# Minibinder design against a Calditrichota translation initiation factor

The target was a translation initiation factor from Calditrichota, possibly a single domain of it.

Target sequence: MNRKNLVYSTVPDWQKEEEKVHSSQVPLPGQTAHLYRERKGRGGKTVTVIKNLQGDLKTLQKELQRHCGSGGSLKNNHIEIQGDHRQKAAEFLQKKGCKTKFIGG

Starting binder: SLEKELDKMYDKMNEDFEKEVKIVGRKLLPNAEKPEEYVYYNPELYKPIMDKIFKKYKPEEEELDKRIEELENLQ

This is the structural model for those sequences.
């Protein structure tokens, strides 16, 4: 991923992963994500909240939305994913070398 | 409190997961310096471990969730 081939300015489909996802300034390996489950309001919907991460969180939030199949947002350095997707989020983050920790409150 | 019990459950859950990942990684890569990283990067190894751990703790989580919700509804 860190090697640049002599490629054109337009990124072909077979090279998209090599170039576009490499914009993060702080790599996920070596970090530990904190995964919370929150209820929004009384009897309300469950939200997965992901904290304790640095780097390009906007890109990560979009990737997590795609992986979990759910809506989400980025608020004050916390990624939120609609629904209880702690397991799917942990699977995705671990695949990228990020450790995960499940938090009760 | 019930929230404290839930916190303790997650502490055990995290410990069980980390132990299992290291056991599986070491079994596959006996001489590696960080065998747990192989498990982290391999969904075929990581996912069954996470499934097992979530399944183990889900009944307790649901019971505590129910008790917490009942207390909130009484208030």
């Amino acid at each position: 991923m860190n090697r640049k081939n002599l490629v054109y300015s337009t990124v072909p489909d077979w090279q998209k992963e090599e170039e576009k996802v490499h914009s993060s300034q702080v790599p996920l390996p070596g970090q530990t994500a904190h995964l919370y489950r929150e209820r929004k309001g009384r009897g309300g919907k469950t939200v997965t909240v992901i904290k304790n991460l640095q780097g390009d969180l906007k890109t990560l939030q979009k990737e997590l939305q795609r992986h979990c199949g759910s809506g989400g947002s980025l608020k004050n350095n916390h990624i939120e994913i609609q629904g209880d997707h702690r397991q799917k989020a942990a699977e995705f983050l671990q695949k990228k070398g990020c450790k995960t920790k499940f938090i009760g409150g | 409190s019930l929230e404290k019990e839930l916190d303790k459950m997650y502490d055990k859950m995290n410990e069980d997961f980390e132990k299992e990942v290291k056991i599986v990684g070491r079994k596959l890569l006996p001489n590696a310096e960080k065998p747990e990283e192989y498990v982290y990067y391999n969904p075929e190894l990581y996912k069954p471990i996470m499934d097992k751990i979530f399944k183990k703790y889900k009944p307790e989580e649901e019971e505590l969730d129910k008790r917490i919700e009942e207390l909130e509804n009484l208030q």

All structures and outcomes here were computed, and none was measured.

## Step 1: E61Y

In simulations, E61Y was predicted to bind far less favorably than the starting design, the first reference. Glu61, on binder helix 3, had formed salt bridges with target Arg37 and Arg86. The variant had no reliable pose, probably because neutral tyrosine could not balance those arginines.

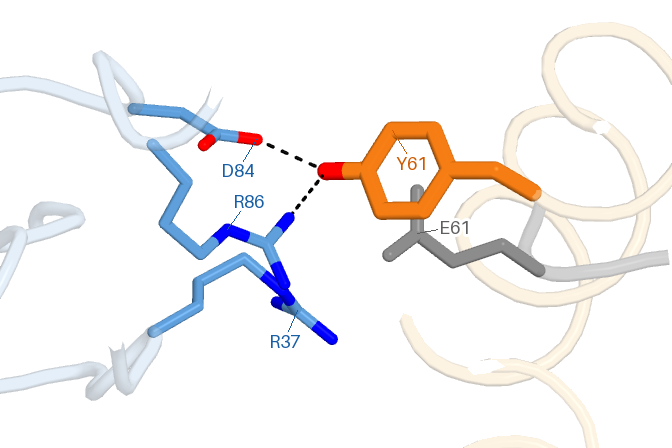
E61Y near target Arg37, Asp84 and Arg86, with the old side chain gray, the new one orange and the target blue. In every panel, a dashed line is a polar contact in that particular model; the description keeps to bonds found in a majority of the models.

## Step 2: N14M and Y46F

The computed consequence of N14M with Y46F was a large loss, with placement uncertain. Binder Asn14, on helix 1, had hydrogen-bonded to the backbone of target Phe102, and binder Tyr46, on helix 3, to that of target Glu91. Both replacements lacked the polar group, so either could have been responsible.

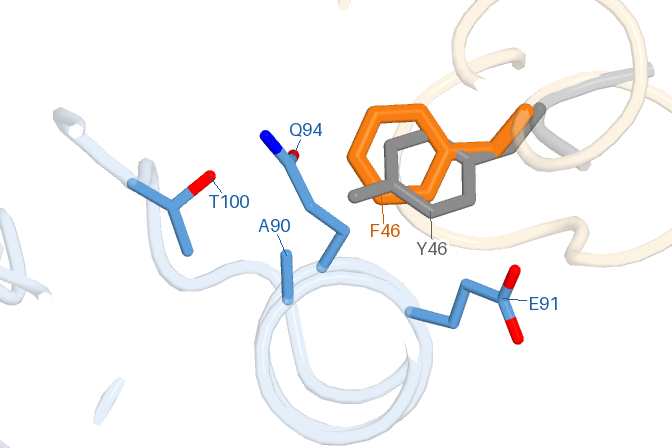
Y46F, overlaid on the earlier pose, with target Ala90, Glu91, Gln94 and Thr100.

## Step 3: Y41R and E61D

Together, Y41R and E61D were predicted to benefit binding, and became the reference. On binder helix 2, Tyr41 had rested against target Gly97, whereas Arg41 found no lasting partner. The shorter Asp61 kept both salt bridges, though near the like-charged target Asp84. Binder Asp65 gained packing against target Arg37 and a salt bridge to target Arg39, and binder Lys58 no longer sat near target Arg86. Better charge pairing may have helped, but neither edit was tested alone.

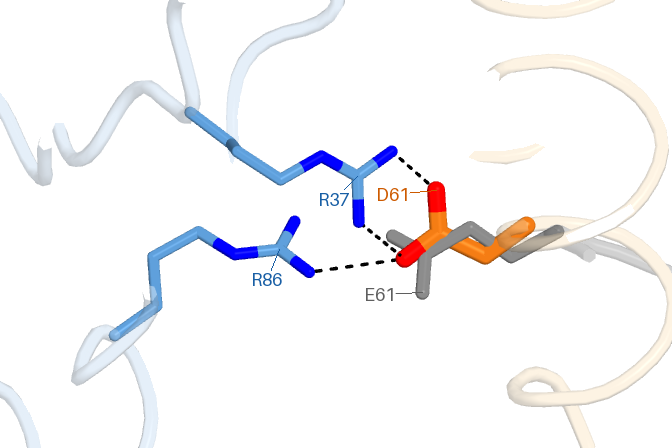
E61D with target Arg37 and Arg86.

## Step 4: M50G and D65E

The M50G, D65E variant was modelled to bind much less favorably than the reference, without a dependable pose. On binder helix 3, Met50 had lain against target Ala90 and Phe102, and Asp65 had paired with target Arg37 and Arg39. Glutamate preserved the charge, making glycine the likelier cause, since it removes nonpolar packing and tends to destabilize helices.

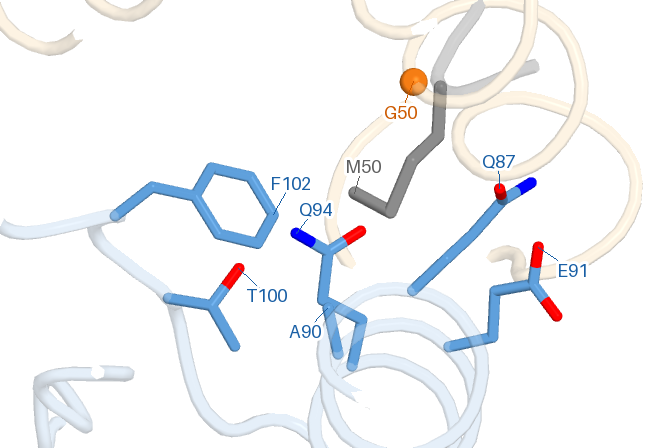
M50G, overlaid on the earlier pose, with target Ala90, Phe102 and nearby residues.

## Step 5: R41E and K47F

For R41E with K47F, the prediction was a steep loss and no trustworthy pose. Binder Arg41 had lacked stable contacts, while Lys47, on helix 3, had leaned on target Glu91. Removing a positive charge beside that acid may have hurt, though the charge reversal at 41 could also have contributed.

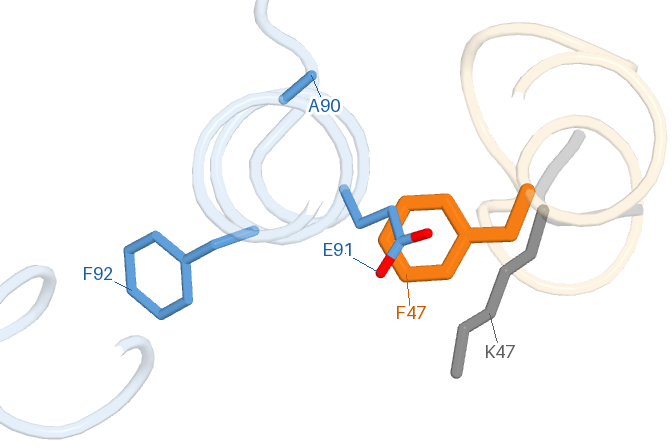
K47F, overlaid on the earlier pose, with target Ala90, Glu91 and Phe92.

## Step 6: D7L and F54L

D7L plus F54L was predicted to be highly detrimental, leaving the docking unresolved. Asp7, on binder helix 1, had only grazed target Gly104 and Gly105. Phe54, on helix 3, had nestled against target Arg86, Gln87 and Phe102, so losing its ring seemed the more serious edit.

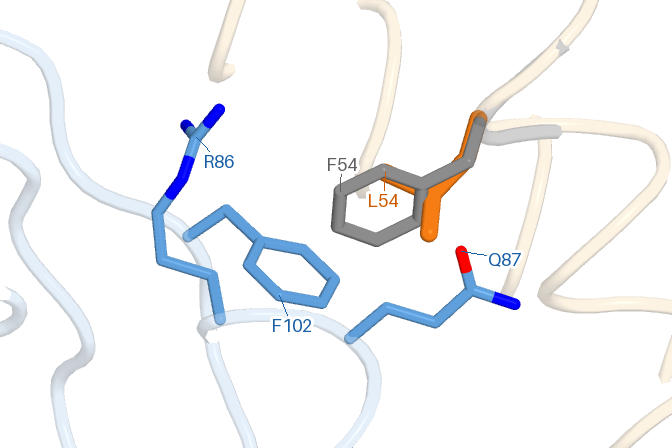
F54L, overlaid on the earlier pose, with target Arg86, Gln87 and Phe102.

## Step 7: Y10F and D61Y

In simulations, Y10F with D61Y was computed to bind far worse than the reference and could not be placed reliably. Tyr10, on binder helix 1, had hydrogen-bonded to target Arg37 and Arg86 and covered target Phe102, Ile103 and Gly104. The edits removed both its hydroxyl and the acid serving the same arginines. Tyrosine at 61 had already fared badly alone, so the hydroxyl's value remained unclear.

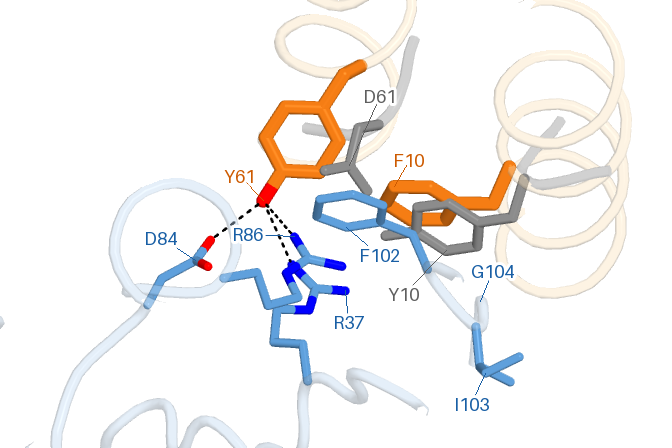
Y10F and D61Y with target Arg37, Arg86, Phe102 and nearby residues.

## Step 8: F54M

F54M alone brought a large computed loss and an uncertain pose. Methionine kept the site nonpolar, but a flexible chain probably could not replace a flat ring against target Arg86, Gln87 and Phe102.

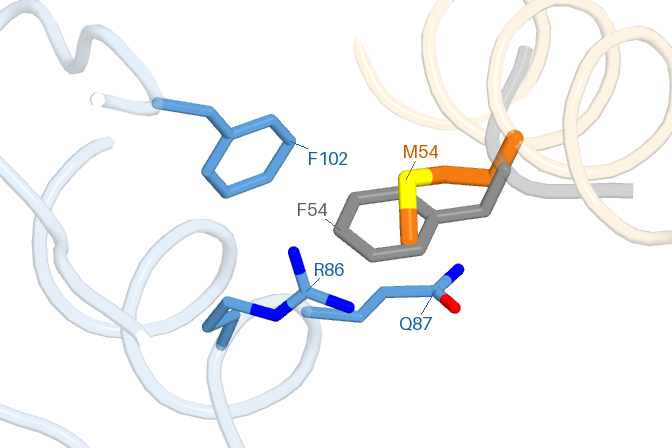
F54M with target Arg86, Gln87 and Phe102.

## Step 9: N14L and D61F

Applied together, N14L and D61F were expected to harm binding severely, and no clear pose emerged. Leucine could not supply binder Asn14's hydrogen bond to the target Phe102 backbone, nor phenylalanine the salt bridges to target Arg37 and Arg86. Either loss might have sufficed.

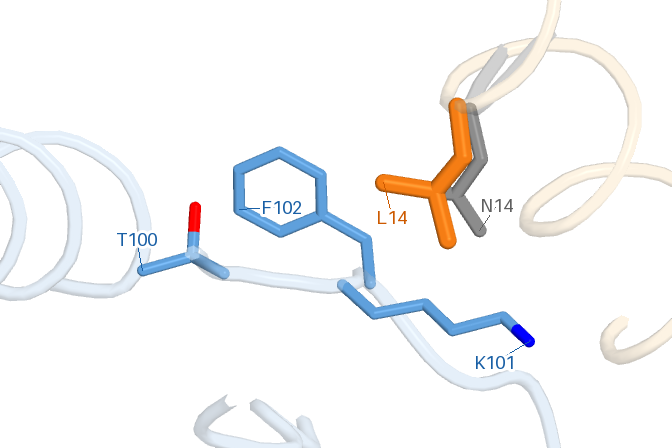
N14L, overlaid on the earlier pose, with target Thr100, Lys101 and Phe102.

## Step 10: Y40L and D61E

The Y40L, D61E variant was predicted to bind more favorably and replaced the reference. On binder helix 2, Tyr40 had touched target Gln94 and Lys99, whereas Leu40 hydrogen-bonded to Gln94 through its own backbone. The restored Glu61 kept both salt bridges and added packing against target Arg37.

Elsewhere, binder Glu72 gained a backbone hydrogen bond with target Arg42, while binder Met50 lost touch with target Phe102 and binder Asp65 stopped packing against Arg37. The smaller side chain at 40 may have eased helix 2's approach, but the edits' contributions could not be separated.

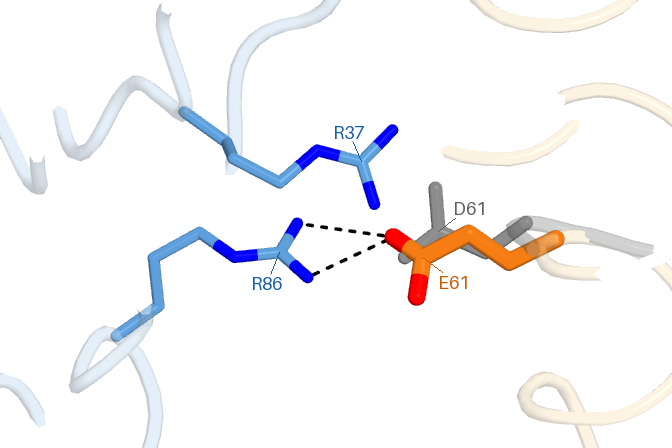
D61E with target Arg37 and Arg86.

## Step 11: N14E and L40Y

N14E with L40Y produced a large predicted loss, with no convincing pose. Binder Leu40 had bonded to target Gln94, but earlier references had tolerated tyrosine there. Suspicion therefore fell on Glu14, whose carboxylate could not donate a hydrogen bond to the target Phe102 backbone as an amide can.

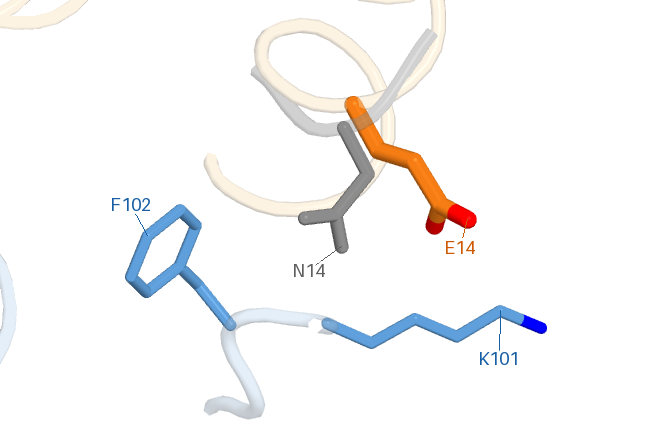
N14E, overlaid on the earlier pose, with target Lys101 and Phe102.

## Step 12: L40F and E61R

L40F with E61R was predicted to be very damaging, and placement was unreliable. Arginine replaced the binder's acidic partner for target Arg37 and Arg86 with a like charge, making repulsion plausible. The effect of returning a ring to position 40, beside target Gln94, was not isolated.

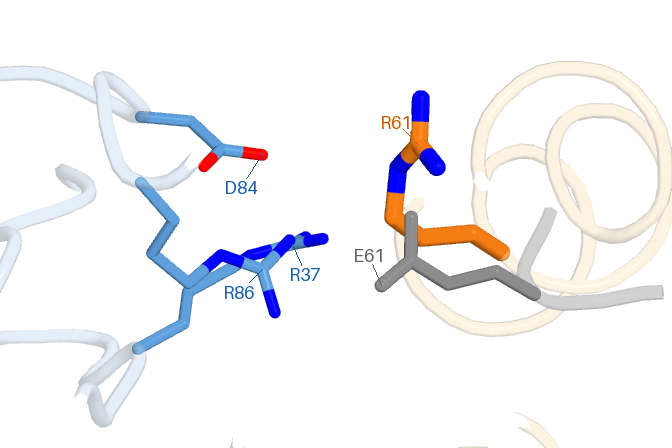
E61R with target Arg37, Asp84 and Arg86.

## Step 13: F54L and N73Y

F54L with N73Y was modelled to bind much less favorably than the reference. Binder Leu54 still reached target Gln87 and Phe102 but no longer Arg86, and binder Tyr46 lost a hydrogen bond to the target Lys95 backbone. Near the end of helix 3, Tyr73 packed against target Arg42, which Asn73 had only brushed. That peripheral contact apparently could not compensate for the missing ring at 54.

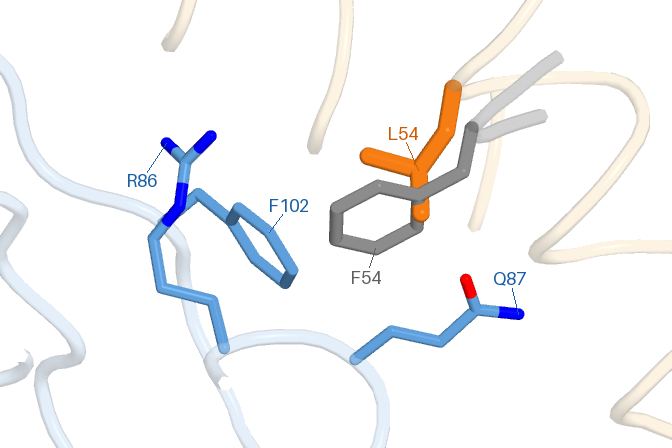
F54L with target Arg86, Gln87 and Phe102.

## Step 14: F54Y and E61L

The modelled result of F54Y with E61L was a large loss and a different pose. Binder Tyr54 now lay against target Gly44 and Lys45 and hydrogen-bonded to the Thr46 backbone, while binder Leu61 touched target Gly43. Losing the salt bridges could have explained the move, so tyrosine at 54 could not be judged separately.

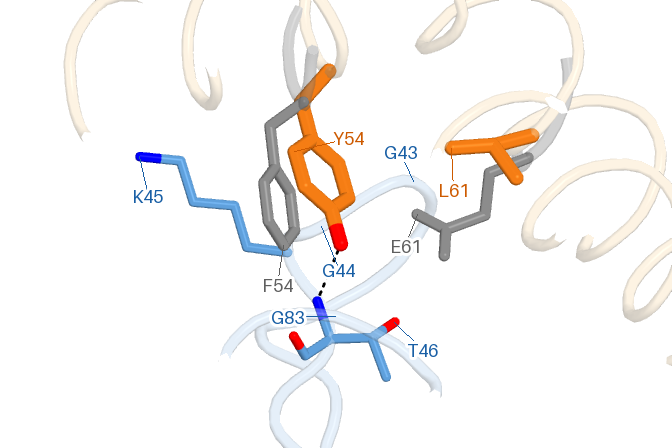
F54Y and E61L near target Gly43, Gly44, Lys45 and Thr46, with the old binder overlaid on the new pose.

## Step 15: Y10H and Y46I

Y10H plus Y46I was predicted to be strongly detrimental, with the pose in doubt. Binder Tyr10 had hydrogen-bonded to target Arg86, and binder Tyr46 to the backbone of target Glu91 and Lys95. Histidine probably lacked the reach, and isoleucine had neither ring nor hydroxyl. Which mattered more was unknown.

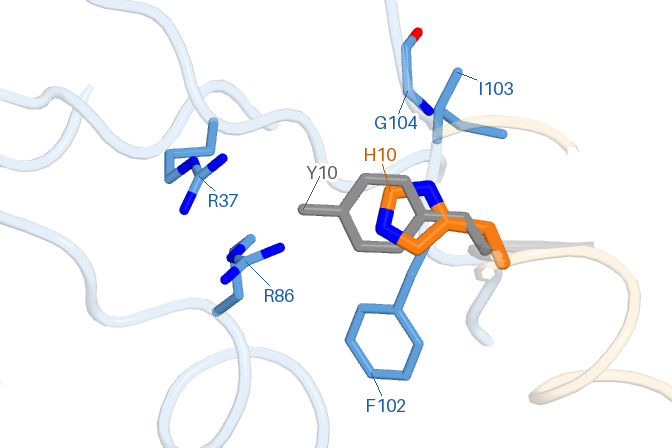
Y10H, overlaid on the earlier pose, with target Arg37, Arg86, Phe102, Ile103 and Gly104.

## Step 16: M50F

The M50F variant was computed to bind more favorably and became the reference. Binder Phe50 kept methionine's contacts with target Ala90 and Glu91 and recovered the one with Phe102, although binder Glu72 lost its bond to target Arg42. The ring probably filled this site better, consistent with the loss when glycine was tried.

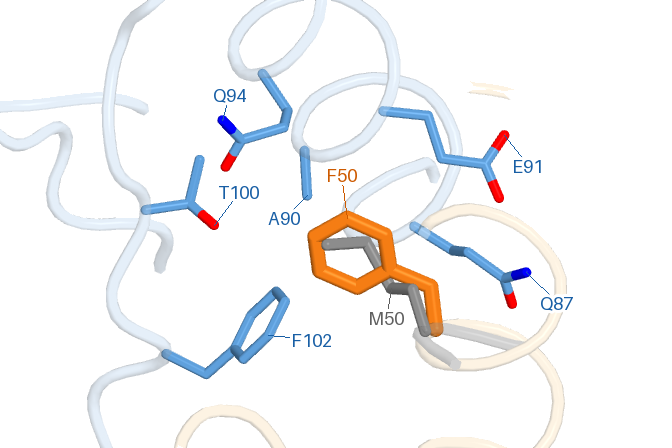
M50F with target Ala90, Glu91, Phe102 and nearby residues.

## Step 17: F54Q

F54Q caused a heavy predicted loss and left no dependable pose. It replaced the ring lying against target Arg86, Gln87 and Phe102 with a polar amide. Like leucine and methionine, glutamine presumably lacked the broad, flat surface this site favored.

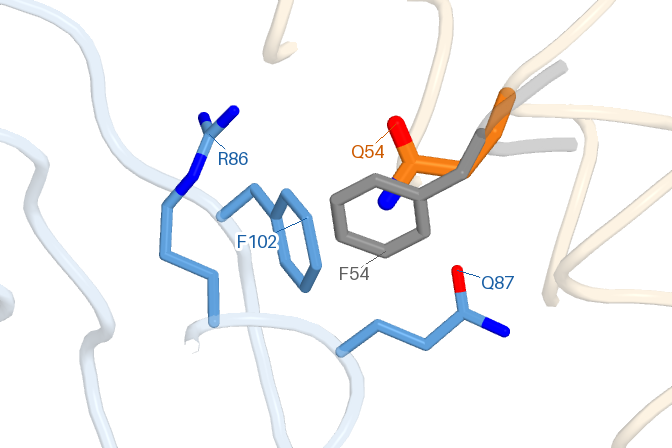
F54Q with target Arg86, Gln87 and Phe102.

## Step 18: N14Q

N14Q was expected to weaken binding greatly, and the variant could not be positioned with confidence. Glutamine retained the amide, but its extra carbon probably misaligned the hydrogen bond to the target Phe102 backbone. Alongside the other replacements at 14, this suggested that both length and chemistry mattered.

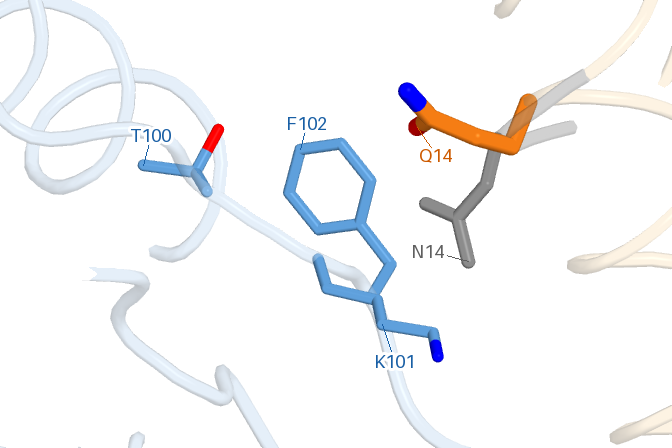
N14Q, overlaid on the earlier pose, with target Thr100, Lys101 and Phe102.

## Final design

The best design came from step 16 and carried Y40L, Y41R and M50F, with position 61 back at glutamate. It was predicted to bind far better than the starting design, and its interface was modelled with confidence.

Final sequence: SLEKELDKMYDKMNEDFEKEVKIVGRKLLPNAEKPEEYVLRNPELYKPIFDKIFKKYKPEEEELDKRIEELENLQ

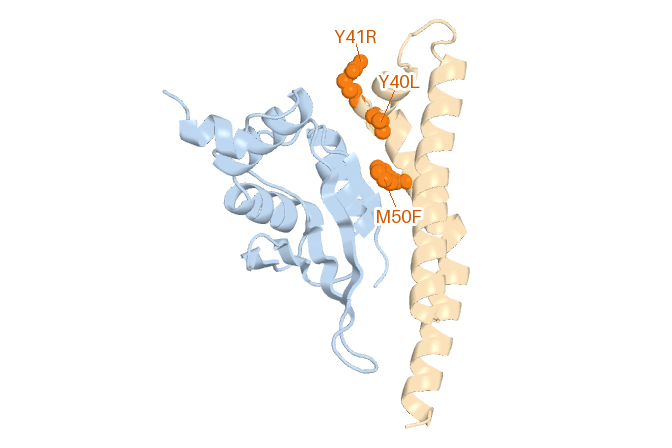
The final complex, with the target pale blue, the binder pale orange and side chains differing from the start as orange spheres.

## What the target wants from a binder

The predictions favored nonpolar packing around target Phe102, supplied by binder Tyr10, Met13, Phe50 and Phe54. Phenylalanine improved on methionine at 50, and every replacement at 54 was part of a much poorer design. Leucine at 40 and arginine at 41 were accepted, though only in paired edits.

They also favored specific polar partners on the binder: asparagine at 14 for the target Phe102 backbone, and glutamate or aspartate at 61 for target Arg37 and Arg86, supported by Asp65. Binder Tyr10, Tyr46 and Lys47 seemed worth keeping, although none was edited alone.

The edits to avoid, on these predictions, were removing or reversing the charge at 61, giving up the ring at 54, lengthening or removing the amide at 14, and probably placing glycine at 50.